# Antibody variants against a DUF493 domain-containing protein

The surface this antibody covers is mostly helical, with a short stretch of strand and a loop alongside, and it mixes nonpolar side chains with charged ones. It belongs to the target, a DUF493 domain-containing protein from Ceratopteris richardii. The binder is an Fv, a pair of heavy-chain and light-chain variable domains.

Target sequence: MANGVDRSVEIIEGPEPGYFEVHVRCPKRPTVVELVIIAVERMSSRLYSLNLSMEPSISLSVVAKKAEGRTSEDLAILHDMLKALIDVP

Starting Fv: VH: QVQLQESGAGLVKPSETLSLTCGVAGGSISSHSWSWIRQPPGKGLEWIGEINSYRTPVYNPSLKSRVTISVDTSKSQFSLKLSSVTAADTAVYYCARLNMENGRTPYYDYWGQGTLVTVSS VL: DIQMTQSPSILSASVGDRVTITCRASQSIYKWLAWYQQKPGKAPTLVIYDASTLASGVPSRFSGTESGTEFTLTISSLQPDDFATYYCQQNFLPPVTFGQGTKLEIK

All structures and binding outcomes here are computed estimates, not measurements. Residues are numbered sequentially along each chain, not by an antibody numbering scheme. Each variant is built on and compared with the current lead, the best design so far, beginning with the starting Fv.

## 1. Heavy-chain Val58 to Leu and light-chain Phe92 to Leu

Heavy-chain Val58, in CDR-H2, rests against target Glu34 and Ile38. Light-chain Phe92, in CDR-L3, touches target Met81. With leucine at both positions, is binding tightened or loosened?

Prediction: Loosened, by the look of it. Heavy-chain Leu58 meets target Leu35 and Ile38, light-chain Leu92 still touches target Met81, and heavy-chain Lys64 leaves target Thr31. The effects of the two swaps cannot be separated.

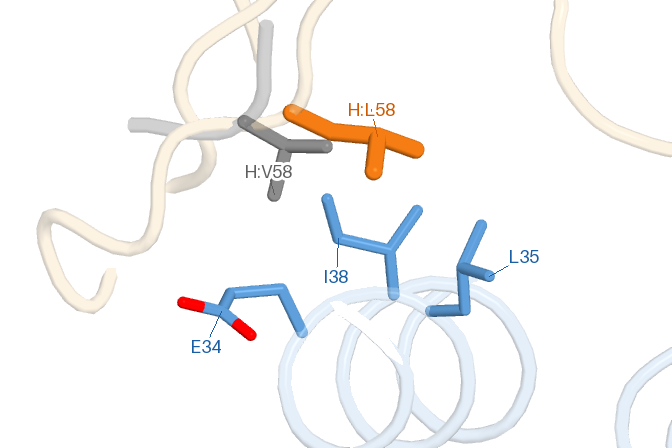
Heavy-chain Val58 to Leu, with the old side chain gray, the new one orange, and target Glu34, Leu35 and Ile38 blue. Each close-up shows one of several predicted models, with close polar atoms joined by dashes; the description keeps to bonds found in a majority of the models.

## 2. Heavy-chain Gly103 to Tyr

This CDR-H3 glycine only grazes the target loop at Glu68, Gly69 and Arg70. Would dropping the tyrosine variant from the panel mean missing a better binder?

Prediction: No, drop it; modelled binding declines. The tyrosine lies against target Gly69 and shares a backbone hydrogen bond with target Glu68. These contacts do not explain the loss, though CDR-H3 may need glycine's flexibility.

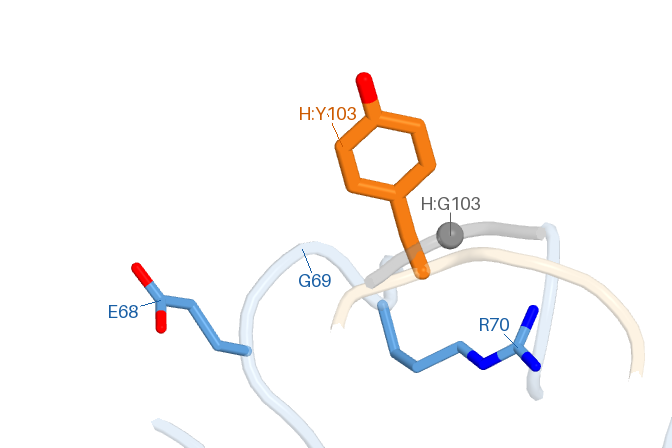
Heavy-chain Gly103 to Tyr, beside target Glu68, Gly69 and Arg70.

## 3. Heavy-chain Val58 to Ala and light-chain Tyr30 to Phe

Heavy-chain Val58 touches target Glu34 and Ile38. Light-chain Tyr30, in CDR-L1, leans on target Ile77 and Asp80 and hydrogen-bonds to the latter. Suppose you need a binder at least as good as the current lead: does this variant clear that bar?

Prediction: No, it falls far short. No reliable placement on the target emerges, so there are no new contacts to interpret, and this variant alone cannot single out either swap.

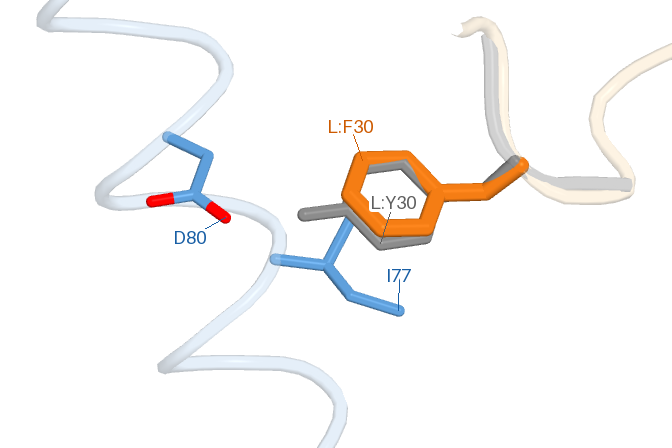
Light-chain Tyr30 to Phe, with target Ile77 and Asp80.

## 4. Light-chain Leu93 to Phe

This CDR-L3 leucine sits against target Met81 and Leu85. True or false: the phenylalanine variant binds less tightly than the current lead.

Prediction: True, it is expected to bind less tightly. The ring merely brushes target Met81 and Ala84, although light-chain Phe92 gains contact with target Ile77. A rigid ring probably fits this nonpolar patch less well than leucine.

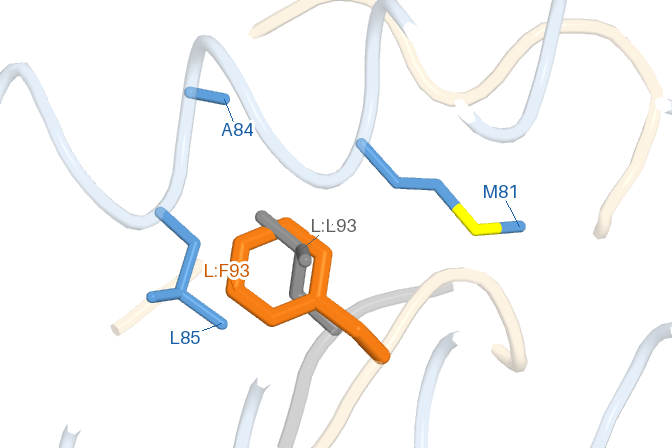
Light-chain Leu93 to Phe, near target Met81, Ala84 and Leu85.

## 5. Light-chain Tyr30 to Phe

This swap removes only the hydroxyl from the tyrosine that touches target Ile77 and hydrogen-bonds to target Asp80. Does it damage binding?

Prediction: It does; computed binding suffers badly. Phenylalanine keeps target Ile77 but loses Asp80 entirely, suggesting that the bond from hydroxyl to carboxylate is an anchor. This swap could by itself account for the large loss in variant 3.

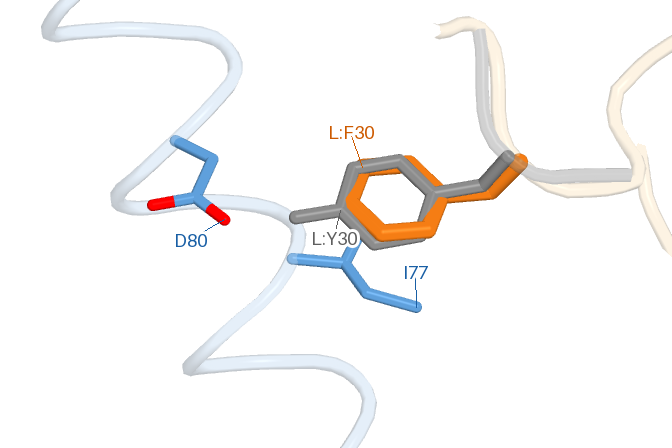
Light-chain Tyr30 to Phe, beside target Ile77 and Asp80.

## 6. Light-chain Tyr30 to Val

A short, branched side chain replaces the tyrosine spanning target Ile77 and Asp80. Briefly, what does valine do to binding?

Prediction: Impairs it severely. The modelled complex is too uncertain to assign contacts. Valine, like phenylalanine, has no hydroxyl to offer target Asp80, which probably contributes.

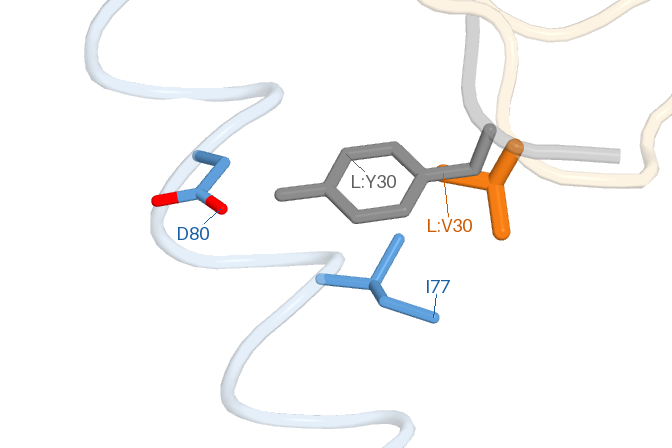
Light-chain Tyr30 to Val, with target Ile77 and Asp80.

## 7. Heavy-chain Ser53 to Lys

This CDR-H2 serine has no consistent contact with the target. With lysine in its place, is binding tightened or loosened?

Prediction: Tightened, it appears, and this variant becomes the current lead. The lysine lies against target Glu41 and hydrogen-bonds to the backbone of target Ser45. Its reach and positive charge plausibly suit this acidic spot. Elsewhere, heavy-chain Asn52 gains target Ile38 and light-chain Leu93 gains target Ala84, while heavy-chain Lys64 leaves target Thr31.

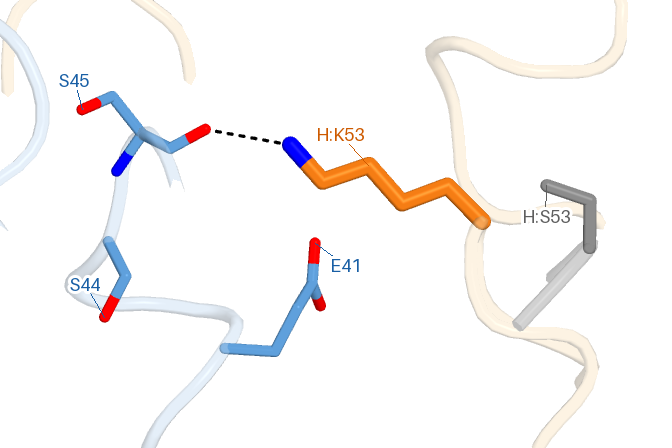
Heavy-chain Ser53 to Lys, with the old binder laid onto the new pose near target Glu41, Ser44 and Ser45.

## 8. Heavy-chain Asn102 to His

This CDR-H3 asparagine skims target Glu68 and Gly69. Would leaving out the histidine variant mean missing a better binder?

Prediction: No, it is expected to bind about the same, so the current lead stays. Histidine settles against target Glu68, but closer contact here seems to add little.

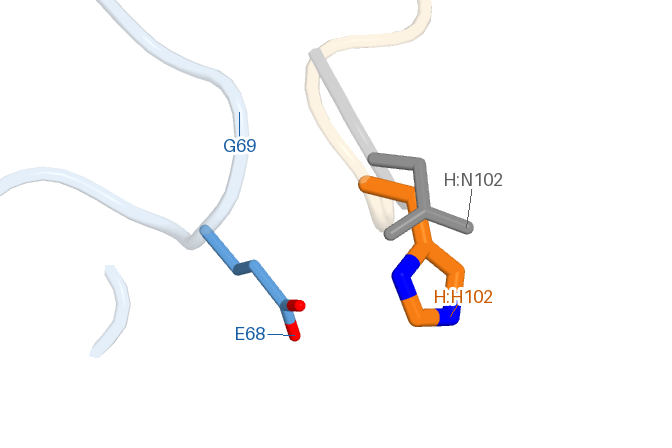
Heavy-chain Asn102 to His, beside target Glu68 and Gly69.

## 9. Heavy-chain Thr56 to Gly

In the current lead, this CDR-H2 threonine rests on target Glu34 and Ile38. Is the glycine variant at least as good a binder?

Prediction: No, it misses by a wide margin. Glycine makes no lasting contact, and heavy-chain Asn52, Lys53 and Tyr54 lose their links to target Ile38, Ser45 and Glu41, respectively. A salt bridge gained between heavy-chain Arg55 and target Glu41 does not compensate. Threonine probably both covers the helix and steadies its own loop.

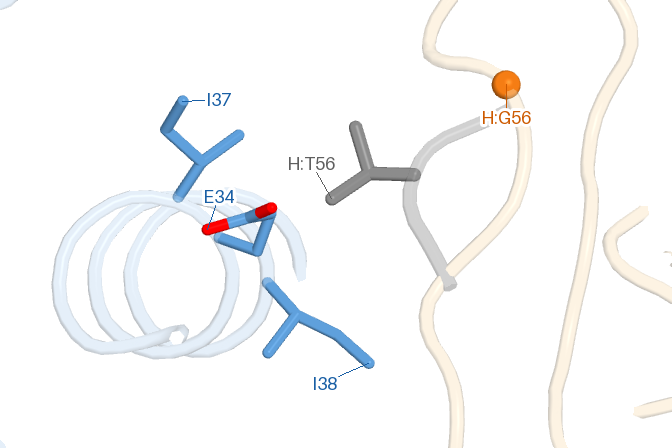
Heavy-chain Thr56 to Gly, near target Glu34, Ile37 and Ile38.

## 10. Light-chain Leu93 to Phe

With heavy-chain Lys53 present, this leucine touches target Met81, Ala84 and Leu85. True or false: phenylalanine in this setting gives weaker binding than the current lead.

Prediction: True, modelled binding weakens. The ring keeps target Met81 and Leu85 but loses Ala84, and heavy-chain Asn52 parts from target Ile38. As in variant 4, leucine's shape seems the better fit.

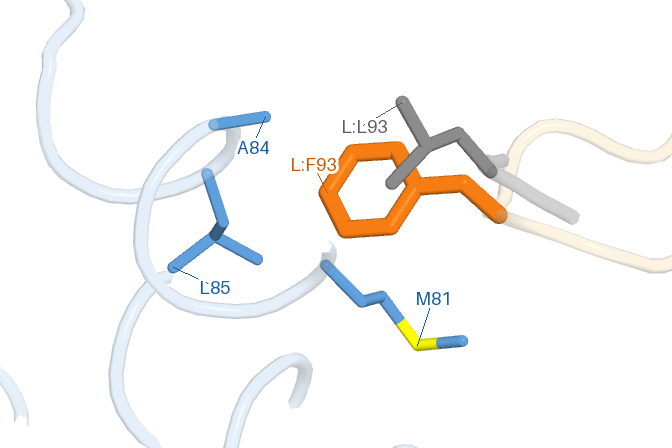
Light-chain Leu93 to Phe, with target Met81, Ala84 and Leu85.

## 11. Light-chain Asn91 to Ser

This CDR-L3 asparagine hydrogen-bonds to target Arg42 through both its side chain and its backbone. Does serine damage binding?

Prediction: It doesn't; computed binding holds steady, and the current lead is unchanged. Serine retains only the backbone bond, suggesting that the neutral side-chain bond is worth little.

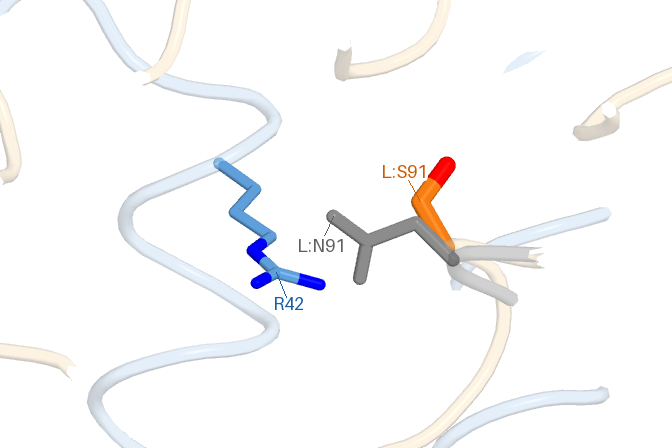
Light-chain Asn91 to Ser, beside target Arg42.

## 12. Heavy-chain Glu50 to Tyr and Arg104 to Glu

Heavy-chain Glu50, in CDR-H2, forms a salt bridge with target Arg42. The backbone of heavy-chain Arg104, in CDR-H3, hydrogen-bonds to target Arg70. In brief, how do these swaps affect binding?

Prediction: They impair it greatly. Heavy-chain Tyr50 touches target Ile38 but forms no salt bridge, while heavy-chain Glu104 keeps the backbone bond. Heavy-chain Val58 loses target Leu35, and light-chain Leu93 loses target Ala84. The missing charge pair is a plausible cause, but neither swap is tested alone.

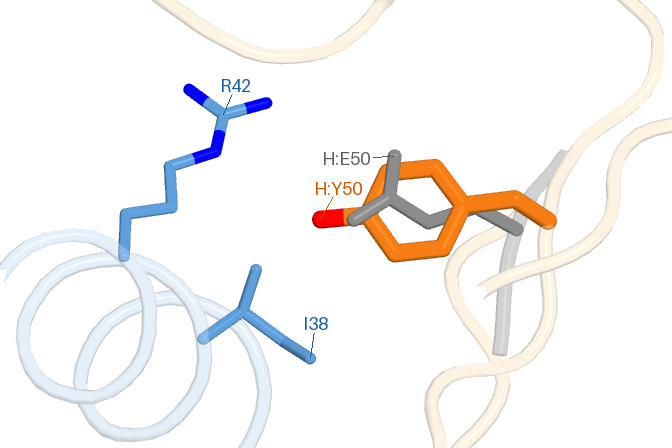
Heavy-chain Glu50 to Tyr, near target Ile38 and Arg42.

## 13. Light-chain Phe92 to Tyr

This swap adds a hydroxyl to the ring resting on target Met81. Is binding tightened or loosened?

Prediction: Tightened, by the look of it, making this the current lead. Tyrosine keeps target Met81 and also reaches Ile77. Broader coverage of that helix is the likely benefit, since no new hydrogen bond appears.

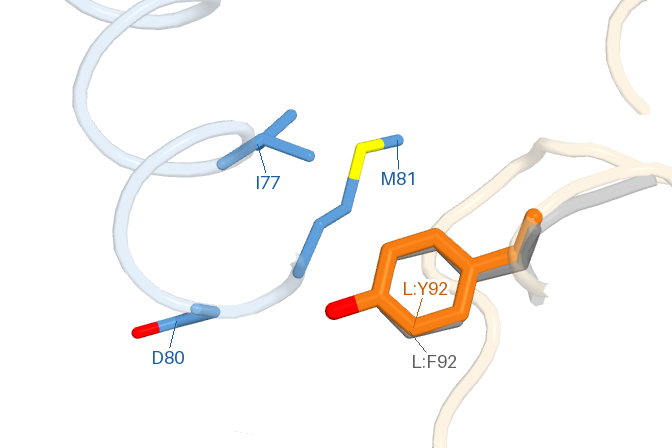
Light-chain Phe92 to Tyr, with target Ile77, Asp80 and Met81.

## 14. Heavy-chain Pro57 to Thr and light-chain Asn91 to Asp

Heavy-chain Pro57, in CDR-H2, just grazes target Glu34, while light-chain Asn91 hydrogen-bonds to target Arg42. Would dropping this variant mean missing a better binder?

Prediction: Yes, keep it; it is expected to bind better and becomes the current lead. Light-chain Asp91 forms a salt bridge with target Arg42, which light-chain Trp32 now touches too. Heavy-chain Thr57 remains in glancing contact. Target Glu41 gains a hydrogen bond from heavy-chain Asn52, but also sits near the like charge of heavy-chain Glu50. The new salt bridge may explain the gain, though neither swap is isolated.

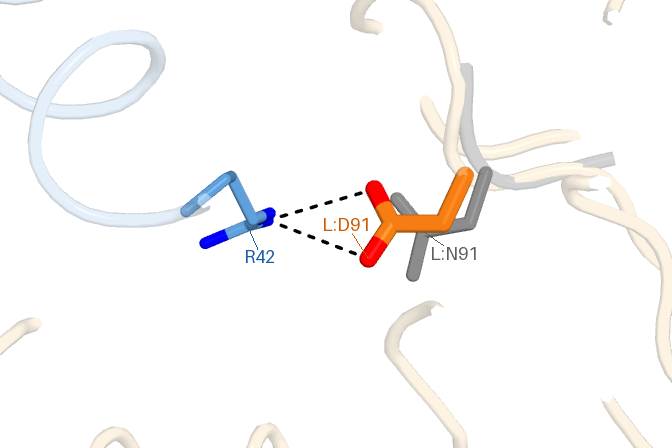
Light-chain Asn91 to Asp, beside target Arg42.

## 15. Heavy-chain Asn52 to Met and light-chain Tyr30 to Leu

Heavy-chain Asn52, in CDR-H2, touches target Ile38 and hydrogen-bonds to target Glu41. Light-chain Tyr30 holds target Ile77 and Asp80. Does this variant at least match the current lead?

Prediction: No, it falls far below it. The Fv takes a different pose, with heavy-chain Met52 on target Ile77, Asp80 and Met81, and light-chain Leu30 on target Ile38. Losing the hydrogen bonds may remove what orients the antibody, but each swap's share is unknown.

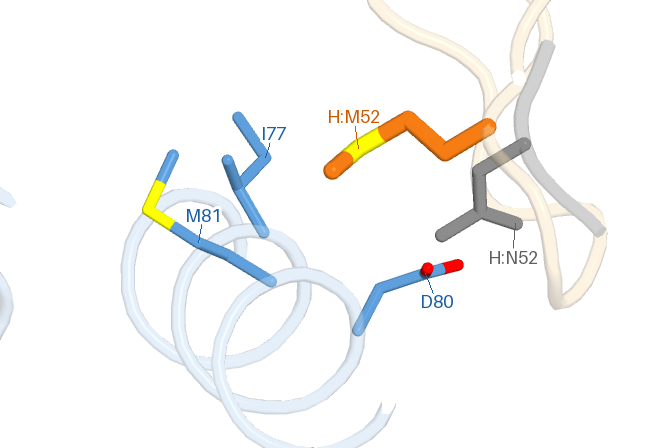
Heavy-chain Asn52 to Met, with the old binder laid onto the new pose near target Ile77, Asp80 and Met81.

## What the predictions favor

The best design overall is variant 14, predicted to bind far better than the starting Fv. It carries heavy-chain Ser53 to Lys and Pro57 to Thr, with light-chain Asn91 to Asp and Phe92 to Tyr.

Final Fv: VH: QVQLQESGAGLVKPSETLSLTCGVAGGSISSHSWSWIRQPPGKGLEWIGEINKYRTTVYNPSLKSRVTISVDTSKSQFSLKLSSVTAADTAVYYCARLNMENGRTPYYDYWGQGTLVTVSS VL: DIQMTQSPSILSASVGDRVTITCRASQSIYKWLAWYQQKPGKAPTLVIYDASTLASGVPSRFSGTESGTEFTLTISSLQPDDFATYYCQQDYLPPVTFGQGTKLEIK

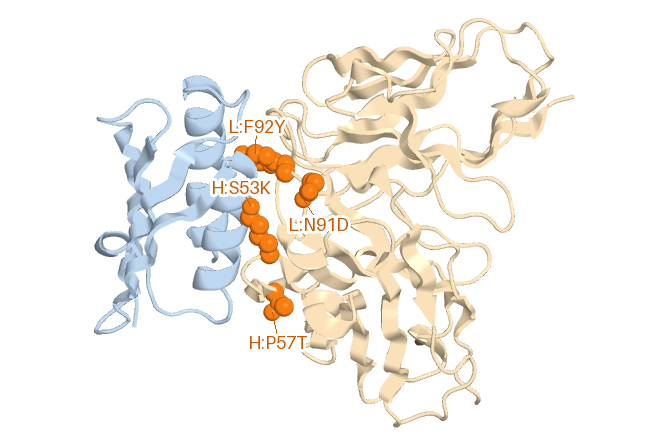
The whole final complex, with the target pale blue, the binder pale orange, and side chains that differ from the start as orange spheres.

Along the target helix from Ile77 to Leu85, the predictions favor close nonpolar packing by light-chain Trp32, Tyr92 and Leu93, together with light-chain Tyr30, whose hydroxyl pairs with target Asp80.

Around target Arg42, they favor acidic partners, heavy-chain Glu50 and light-chain Asp91, although that evidence comes from paired swaps. Near target Glu41 and Ser45, they favor hydrogen-bond donors: heavy-chain Asn52 and the long, positive Lys53. Compact, branched heavy-chain Thr56 and Val58 cover target Glu34 and Ile38.

Above all, the predictions argue against losing the hydroxyl at light-chain position 30 or placing glycine at heavy-chain position 56. They also disfavor phenylalanine at light-chain position 93 and tyrosine at heavy-chain position 103.